# Fitting a nanobody to the aromatic and acidic surface of a UPF0225 protein

The site on the bacterial UPF0225 protein ThimaDRAFT_0760 posed a mixed chemical problem. Aromatic and aliphatic side chains on its helices and strands lay beside loops carrying acidic groups. A binder had to cover the greasy parts without stranding polar atoms away from water.

Target sequence: MKLLDQCPCGAAAQYPACCGRYLDADLLADTAEALMRSRYVAYVRGRTDYLLRTWHPSTRPPMLDLEGSEPVRWLGLQVRRVEAGGADDRHGIVEFVARYKVGGRAHRLHETSRFAREEGRWFYVDAMV

Starting nanobody: QVQLQESGGGLVQAGGSLRLSCAASGGTDSIYMMGWFRQAPGKEREFVAASRWSSGTTYYADSVRGRFTISRDNAKNTVYLEMNSLKPEDTAVYYCAAITNPMAGGLSEHNVKFWGQGTQVTVSS

A model of the two together, with the target as the first chain:
């Protein structure tokens, strides 16, 4: 672990002062973008507990298995666009590209994700088609 | 862009066996997981079985565990469902399904990116 490494989410801050606040210190993300970035880092770190509790109940999978025999290696995140999702909004949209490897091959995930805020908490809902 | 084509459905007596196939074409390098759902008349579509594309790790619904086996042939871009000890309640349209998104974590109806057109399985008593 190197003290100079940026948070895996790509923001210009180190993990403890960035997504570590949400994953390790129980702070609630106050924007859809912050939640999306923290969920990406949760995939990087295998934090299924965080992923499930930040998944909207209507779309939450019954279980999440990230550890199979050939795990995904995440290579980076780029947020492309944010629509709404601010501290006073009830809905938000975040478009991103994540790069990863599985089975020795590199891939790109391009998703436009919907987020909803309920009772002061942001949740990931689903991907737009 | 991925296209899924099921085959192998049909009519079989209770206690019998069938093997379903699902061939994938188009951008198949992006497939993360493939599997099967089924929908009986008047019921919601339900998960049956899935296999991770790279590792071959398998997952089954409790209602079919021990009776159905999912497998894959990466060279043919094909996944199979071997159905044994069939019961009338297995009667349904069986749909092949695929996801390309490892953030989905598993194959669920909300995460499916590509669906096949379905193949009918009818189990007579």
């Amino acid at each position: 672990m190197k003290l100079l490494d940026q948070c895996p989410c790509g923001a210009a801050a180190q993990y403890p002062a960035c997504c570590g606040r949400y994953l390790d210190a129980d702070l609630l993300a106050d924007t859809a973008e912050a939640l999306m970035r923290s969920r990406y880092v949760a995939y990087v770190r295998g934090r299924t507990d965080y992923l499930l509790r930040t998944w909207h109940p209507s779309t939450r999978p019954p279980m999440l298995d990230l550890e199979g025999s050939e795990p995904v290696r995440w290579l980076g995140l780029q947020v492309r666009r944010v629509e709404a999702g601010g501290a006073d909004d009830r809905h938000g949209i975040v478009e991103f590209v994540a790069r990863y490897k599985v089975g020795g091959r590199a891939h790109r995930l391009h998703e436009t994700s919907r987020f909803a805020r309920e009772e002061g908490r942001w949740f990931y809902v689903d991907a737009m088609v | 862009q991925v296209q899924l084509q099921e085959s192998g459905g049909g009519l079989v007596q209770a206690g019998g066996s069938l093997r379903l196939s699902c061939a994938a074409s188009g951008g198949t390098d992006s497939i993360y997981m493939m599997g099967w759902f089924r929908q009986a008349p008047g019921k919601e579509r339900e998960f049956v079985a899935a296999s991770r594309w790279s590792s071959g790790t398998t997952y089954y619904a409790d209602s079919v565990r021990g009776r159905f086996t999912i497998s894959r042939d990466n060279a043919k871009n094909t996944v199979y469902l071997e159905m044994n000890s069939l019961k009338p309640e297995d009667t349904a349209v069986y749909y092949c399904a695929a996801i390309t998104n490892p953030m989905a974590g598993g194959l669920s109806e909300h995460n499916v990116k590509f669906w096949g057109q379905g193949t009918q399985v009818t189990v007579s008593s």

All structures and binding effects described here were computed, not measured. Residues are numbered sequentially along each chain, without an antibody numbering scheme.

At the start, the binder's CDR3 loop set Pro102 against target Val72, Trp74 and Tyr100, and Met103 among target Tyr40, Tyr43, Trp74, Phe96 and Leu109. Binder Asn101 hydrogen-bonded to target Glu111. Each step swapped binder residues in the running best, initially this design.

## Step 1

Ser54→Thr and Ser55→Asn, both in CDR2, left the modelled likelihood of binding about the same. Thr54 rested on target Glu70 and Val102, which serine had only grazed, while Asn55 merely brushed the target's Gly68–Glu70 stretch. The starting design stayed in place.

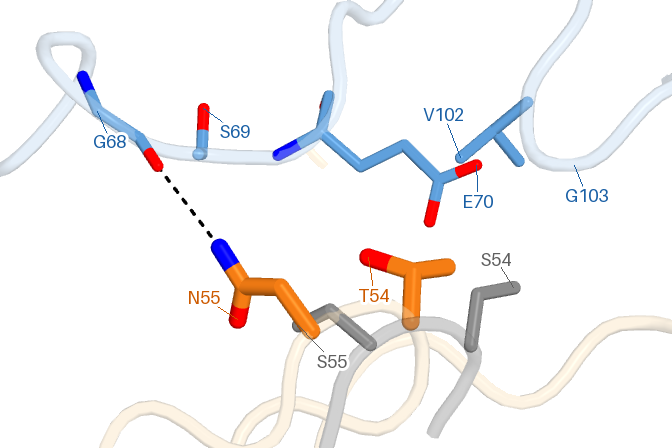
Ser54→Thr and Ser55→Asn near target Ser69, Glu70 and Val102, with old side chains gray, new ones orange and target residues blue. Dashes in these pictures mark polar contacts in a single prediction; only those that persist from model to model count as bonds in the text.

## Step 2

With Asp29→Glu in CDR1 and Pro102→Gly in CDR3, the model judged binding less likely. No reliable pose emerged. Asp29 had only skimmed target His107, so the likelier cause was losing proline's rigid ring against target Val72, Trp74 and Tyr100, though neither swap was tested alone.

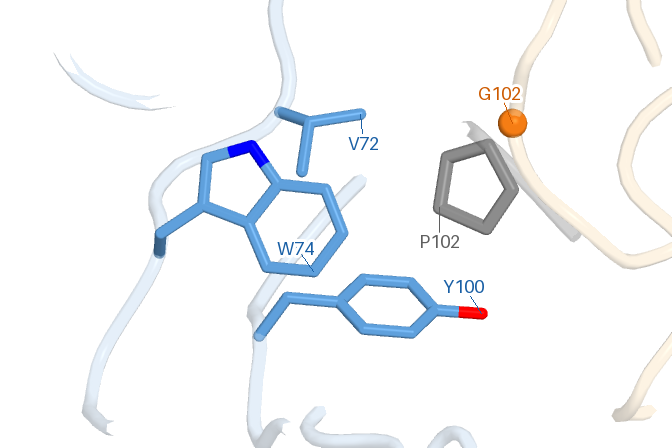
Pro102→Gly, laid onto the earlier design's pose, beside target Val72, Trp74 and Tyr100.

## Step 3

Gly106→Thr and Ser108→Thr in CDR3 made the nanobody more likely to bind, by the model. Neither old residue had held a steady contact. Thr106 now lay against target Met63 and hydrogen-bonded to its backbone, while Thr108 leaned on target Pro61. Threonine's methyl and hydroxyl plausibly suited a loop offering both greasy side chains and exposed backbone. This became the running best.

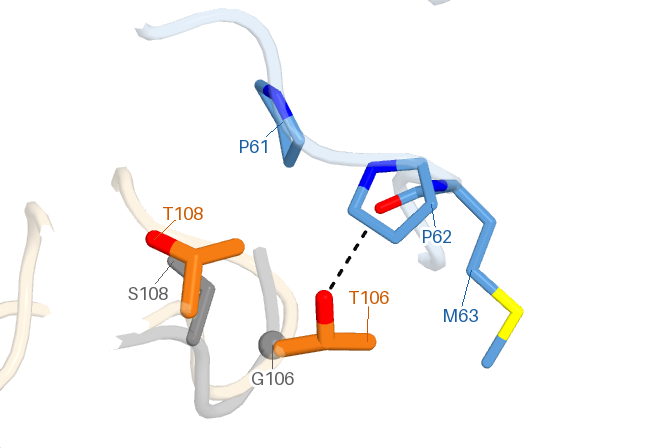
Gly106→Thr and Ser108→Thr along target Pro61, Pro62 and Met63.

## Step 4

Ser55→Gly and Tyr59→Ile in CDR2 made little difference to the predicted chance of binding. Gly55 formed a backbone hydrogen bond to target Glu70. Ile59 still met target Met63 but lost tyrosine's packing and hydrogen bond with target Asp65. Gain and loss may have cancelled, and neither swap was kept.

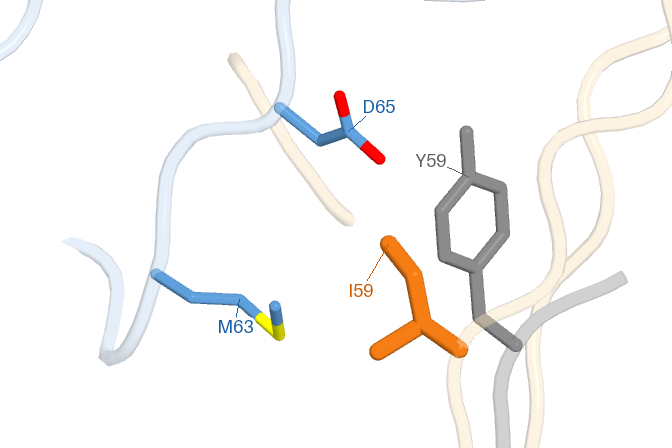
Tyr59→Ile beside target Met63 and Asp65.

## Step 5

After Ala104→Tyr and Asn111→Tyr in CDR3, the model rated binding far more likely. Ala104 had grazed target Leu64, and Asn111 had lacked a steady partner. Tyr104 now lay on target Trp55 and hydrogen-bonded to target Glu111.

Binder Tyr111 packed against target Trp55, Thr59 and Asp126, with hydrogen bonds to Trp55 and the backbone of Thr59 and Val125. Binder His110 also gained a hydrogen bond to target Asp126, although binder Tyr59 left target Met63. The tyrosines seemingly covered hydrophobic surface while satisfying its polar rim, and both entered the running best.

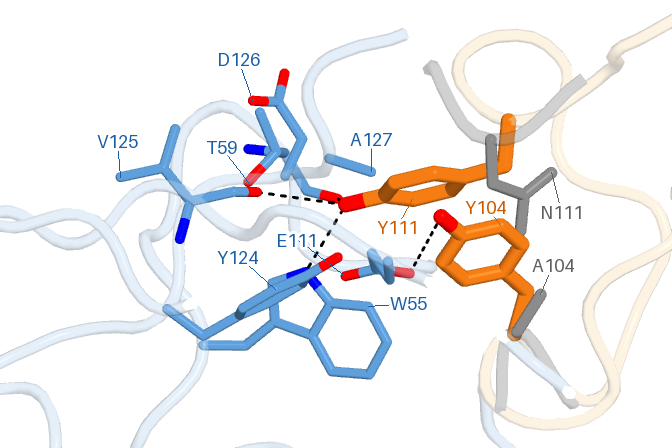
Asn111→Tyr and Ala104→Tyr with target Trp55, Thr59, Glu111, Val125 and Asp126.

## Step 6

The CDR2 swaps Arg52→Tyr and Ser55→His lowered the modelled likelihood of binding. Arg52 had hydrogen-bonded to the backbone of target Asp65, whereas Tyr52 found no lasting contact. His55 rested on target Ser69 instead of Glu70. A long, positive hydrogen-bond donor probably suited this acidic loop better than a neutral ring.

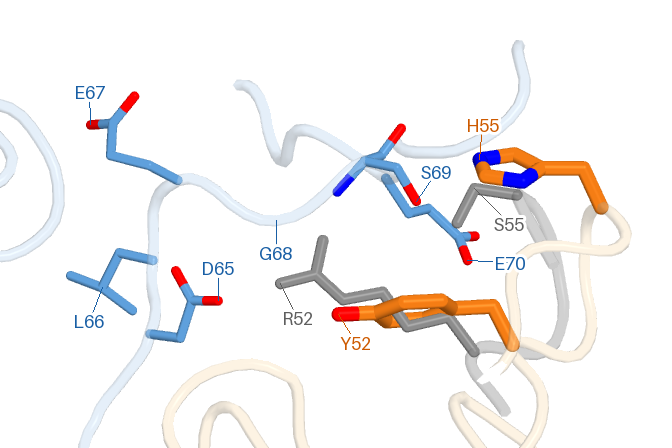
Arg52→Tyr and Ser55→His along the target loop from Asp65 to Glu70.

## Step 7

Tyr104→Ala with Tyr111→Asp gave a design less likely to bind, by the model. Ala104 only grazed target Leu64, and Asp111 scarcely reached target Trp55, so both rings' packing and hydrogen bonds were gone. Binder Pro102 also left target Val72. New contacts from binder Tyr59, Thr106 and Leu107 to target Met63 apparently did not compensate.

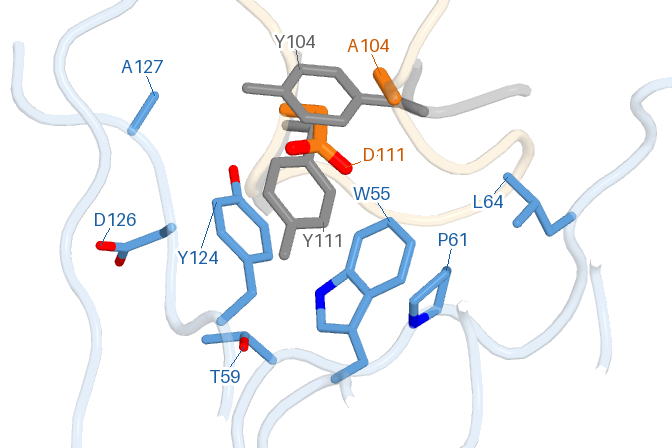
Tyr111→Asp and Tyr104→Ala near target Trp55, Thr59, Leu64 and Asp126.

## Step 8

Binding became less likely in the model with Ser54→Asp and Tyr111→Trp. Asp54 touched target Val102 but brought a negative charge to an acidic neighborhood. Trp111 preserved the packing and added target Tyr124, yet lost the hydrogen bonds to target Trp55 and Val125. Binder Thr106 also lost its bond to target Met63. A larger ring perhaps could not replace a well-placed hydroxyl.

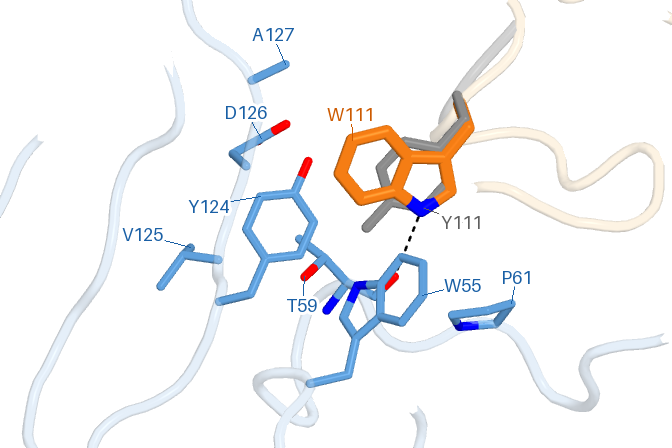
Tyr111→Trp among target Trp55, Thr59, Tyr124, Val125 and Asp126.

## Step 9

Pro102→Leu and Tyr104→Pro left the nanobody far less likely to bind, by the model. No dependable pose remained from which to read contacts. Moving the proline could have reshaped CDR3, besides removing the rings that had met target Trp74 and Trp55.

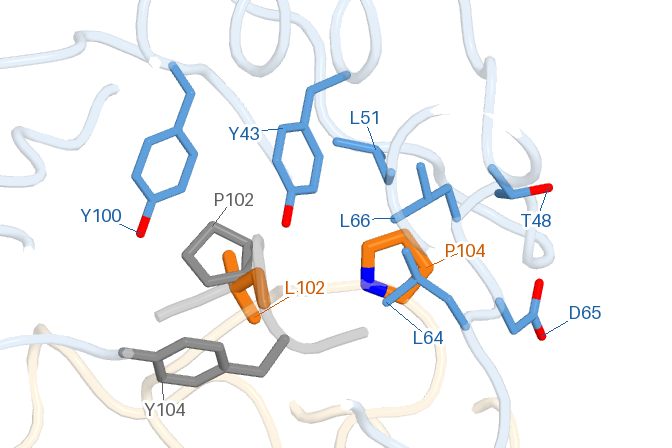
Tyr104→Pro and Pro102→Leu, laid onto the earlier design's pose, near target Tyr43, Leu64 and Tyr100.

## Step 10

Ser54→Phe and Ser55→Gly raised the predicted likelihood of binding. Phe54 spread across target Glu70, Val102 and Gly103, which serine had only skimmed. Gly55 traded packing on target Glu70 for a backbone hydrogen bond to target Ser69. The broad ring plausibly covered this patch while glycine let the backbone approach. Both swaps joined the running best.

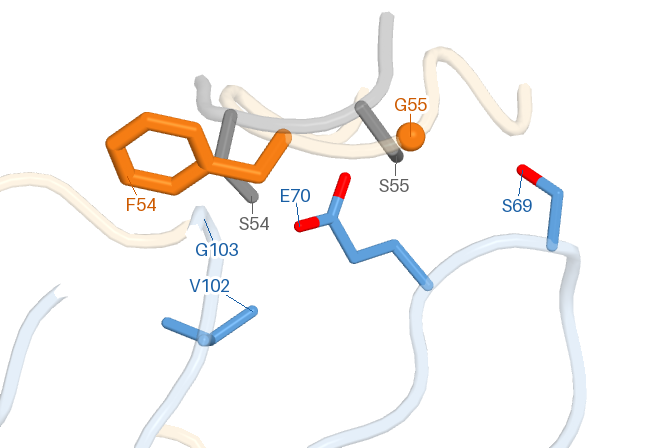
Ser54→Phe and Ser55→Gly against target Ser69, Glu70, Val102 and Gly103.

## Step 11

Phe54→Leu in CDR2 and His110→Asn in CDR3 made binding less likely, according to the model. Leu54 held target Glu70 and Val102 but missed Gly103. Asn110 lost histidine's packing on target Thr59 and hydrogen bond to target Asp126. Either smaller side chain could have been responsible, and new packing between binder Asp29 and target Arg105 did not rescue the design.

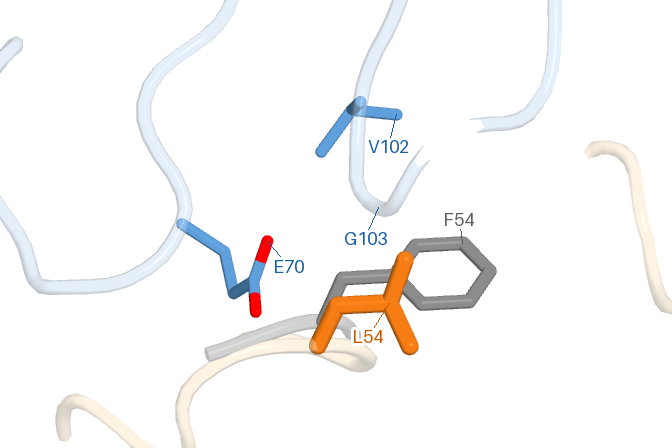
Phe54→Leu beside target Glu70, Val102 and Gly103.

## Step 12

The model found Tyr59→Val with Asn101→Tyr far less likely to bind. It could not place the variant with confidence. Tyr59 had hydrogen-bonded to target Asp65, and Asn101 to target Glu111 while touching Leu109. Since isoleucine at binder position 59 had been tolerated in step 4, crowding by Tyr101 was the stronger suspect.

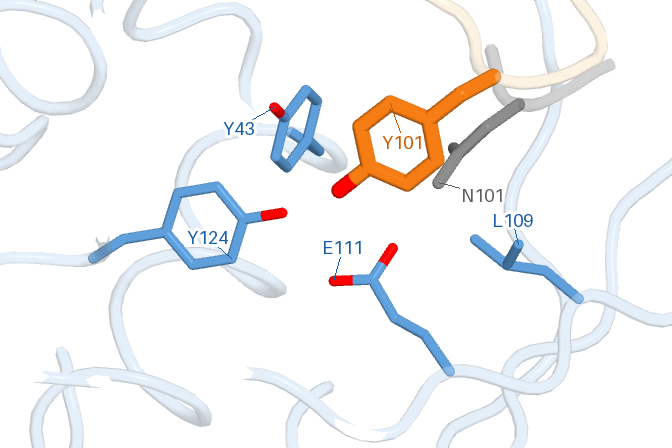
Asn101→Tyr, laid onto the earlier design's pose, near target Tyr43, Leu109, Glu111 and Tyr124.

## Step 13

Arg52→Glu and Tyr111→Phe sharply reduced the modelled chance of binding. Arginine's hydrogen bonds to the backbone of target Asp65 and Glu67 vanished. Glu52 bonded to the backbone of target Glu70 but sat close to its like charge.

Phe111 touched target Trp55 and Pro61 without any of tyrosine's hydrogen bonds, and binder Asp29 lost a salt bridge to target Arg105. Repulsion and the missing hydroxyl may both have contributed.

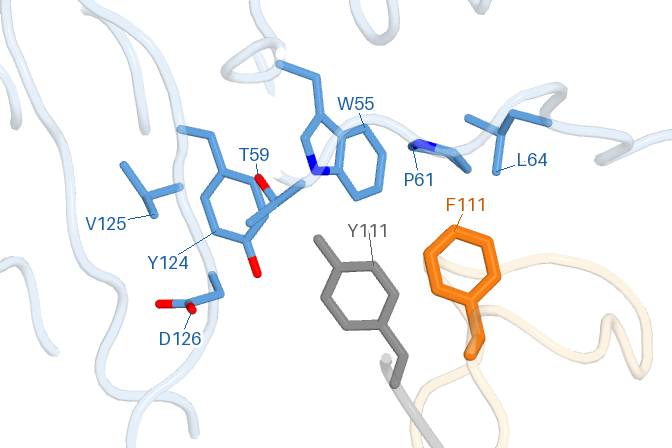
Tyr111→Phe near target Trp55, Thr59, Pro61 and Val125.

## Step 14

With Tyr104→Phe and Gly105→Ser in CDR3, the nanobody was about as likely to bind as before, by the model. Phe104 stayed on target Trp55 but lost the bond to target Glu111. Ser105 packed on target Leu64 and hydrogen-bonded to the backbone of target Asp65, both only grazed by glycine. Either the hydroxyl at 104 mattered little or serine compensated. The running best was unchanged.

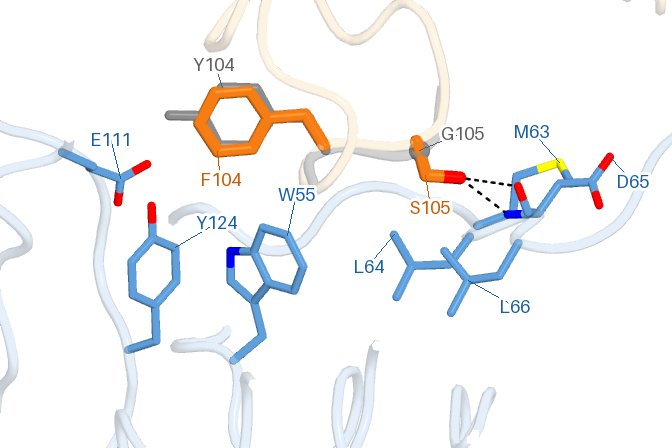
Tyr104→Phe and Gly105→Ser beside target Trp55, Leu64, Asp65 and Glu111.

## Step 15

Tyr59→Glu together with Tyr111→Asp made predicted binding far less likely. Glu59 gave up target Asp65 and only brushed Met63, while Asp111 held no steady contact. Binder Tyr104 lost its hydrogen bond, and binder Thr108 and His110 left target Pro61 and Thr59. Carboxylates were probably poor substitutes for rings that had rested on target aspartates.

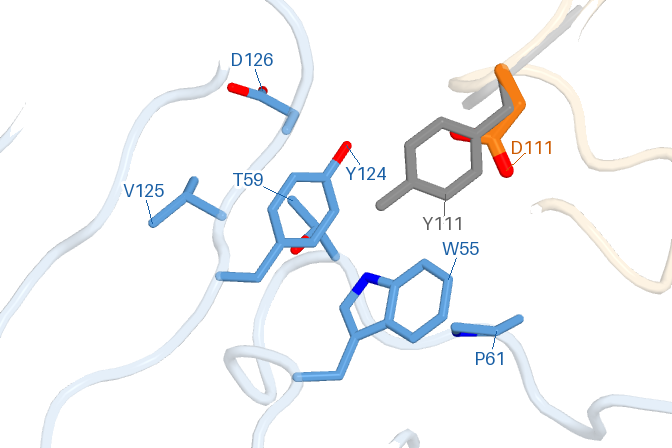
Tyr111→Asp near target Trp55, Thr59 and Asp126.

## Step 16

For Gly55→Gln and Tyr111→Lys, the modelled likelihood of binding fell steeply. Gln55 exchanged glycine's bond to target Ser69 for packing and a hydrogen bond at Glu70. Lys111 only skimmed target Tyr124, Asp126 and Ala127, and binder Thr108 and His110 again lost packing. A charge opposite to Asp126 apparently could not replace tyrosine's fit.

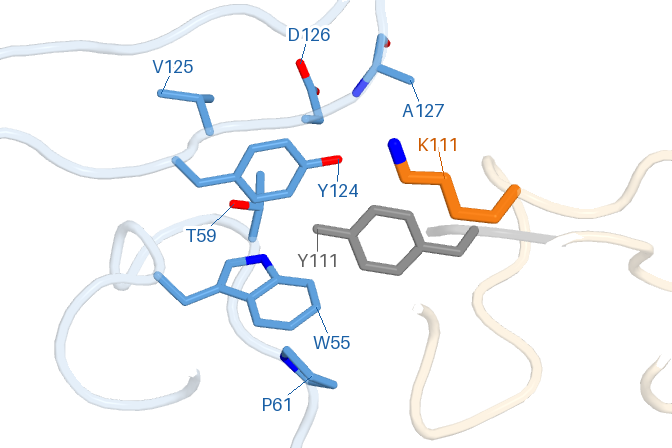
Tyr111→Lys near target Trp55, Tyr124, Asp126 and Ala127.

## Step 17

Met103→Phe and Tyr104→Pro produced a design far less likely to bind, by the model. Phe103 kept methionine's packing partners and added target Tyr40 and Ala98, but lost the backbone hydrogen bond to target Tyr43. Pro104 abandoned target Trp55. The pose shifted, weakening contacts at binder Phe54, Thr108 and His110, so the fuller pocket may have come at the expense of the overall fit.

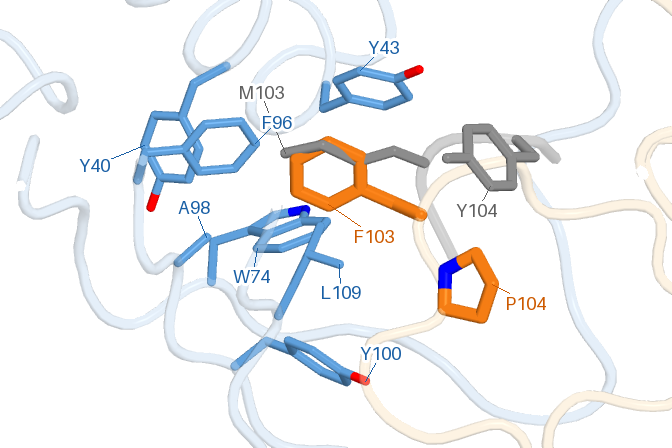
Met103→Phe and Tyr104→Pro among target Tyr40, Tyr43, Trp74, Phe96 and Leu109.

## Step 18

Gly55→Leu and Met103→Tyr also left binding far less likely in the model. Leu55 lost the bond to target Ser69 and hardly touched that loop. Tyr103 retained its hold on target Tyr43, Phe96 and Leu109 but missed Trp74, and binder Asn101 lost its bond to target Glu111. Flexible methionine may have fitted this pocket better than a rigid ring.

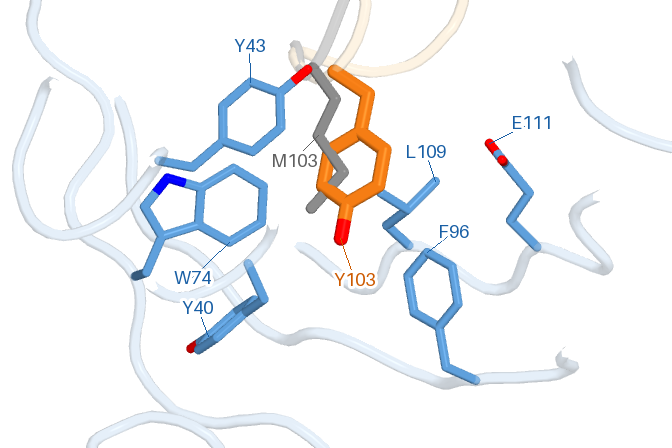
Met103→Tyr among target Tyr43, Trp74, Phe96, Leu109 and Glu111.

## The resulting design

The best design overall came from step 10 and carried Ser54→Phe, Ser55→Gly, Ala104→Tyr, Gly106→Thr, Ser108→Thr and Asn111→Tyr. By the model, it was far more likely to bind than the start, with a confidently predicted interface.

Final nanobody: QVQLQESGGGLVQAGGSLRLSCAASGGTDSIYMMGWFRQAPGKEREFVAASRWFGGTTYYADSVRGRFTISRDNAKNTVYLEMNSLKPEDTAVYYCAAITNPMYGTLTEHYVKFWGQGTQVTVSS

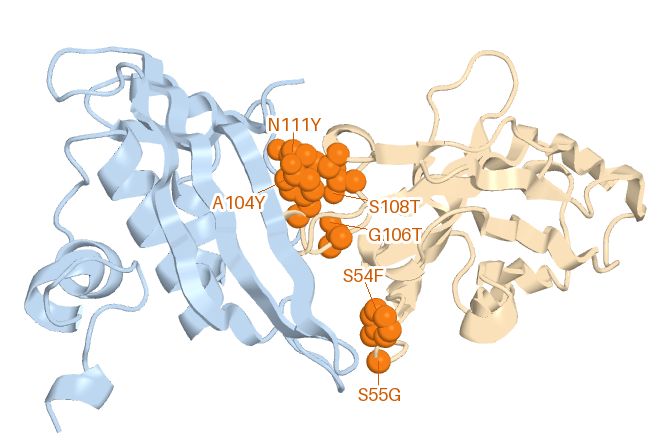
The final complex, with the target pale blue, the binder pale orange and side chains that differ from the start shown as orange spheres.

## What the predictions favored

Because swaps came in pairs, preferences at single positions remained inferences. The predictions favored a CDR3 core of small, polar Asn101, rigid Pro102 and flexible Met103 against the target surface around Tyr43, Trp74 and Leu109. Target Trp55 called for an aromatic ring at binder position 104 and tyrosine at 111, where Asp, Trp, Phe and Lys all appeared in poorer designs.

Around that core, the model favored binder Thr106 and Thr108 along target Pro61–Met63, and binder His110 beside target Asp126. In CDR2, it favored positive Arg52 at the acidic loop, broad Phe54 over target Val102, and small Gly55. The changes to avoid were added negative charge near the target's acidic residues, rings at binder positions 101 or 103, losing Pro102, and proline at 104.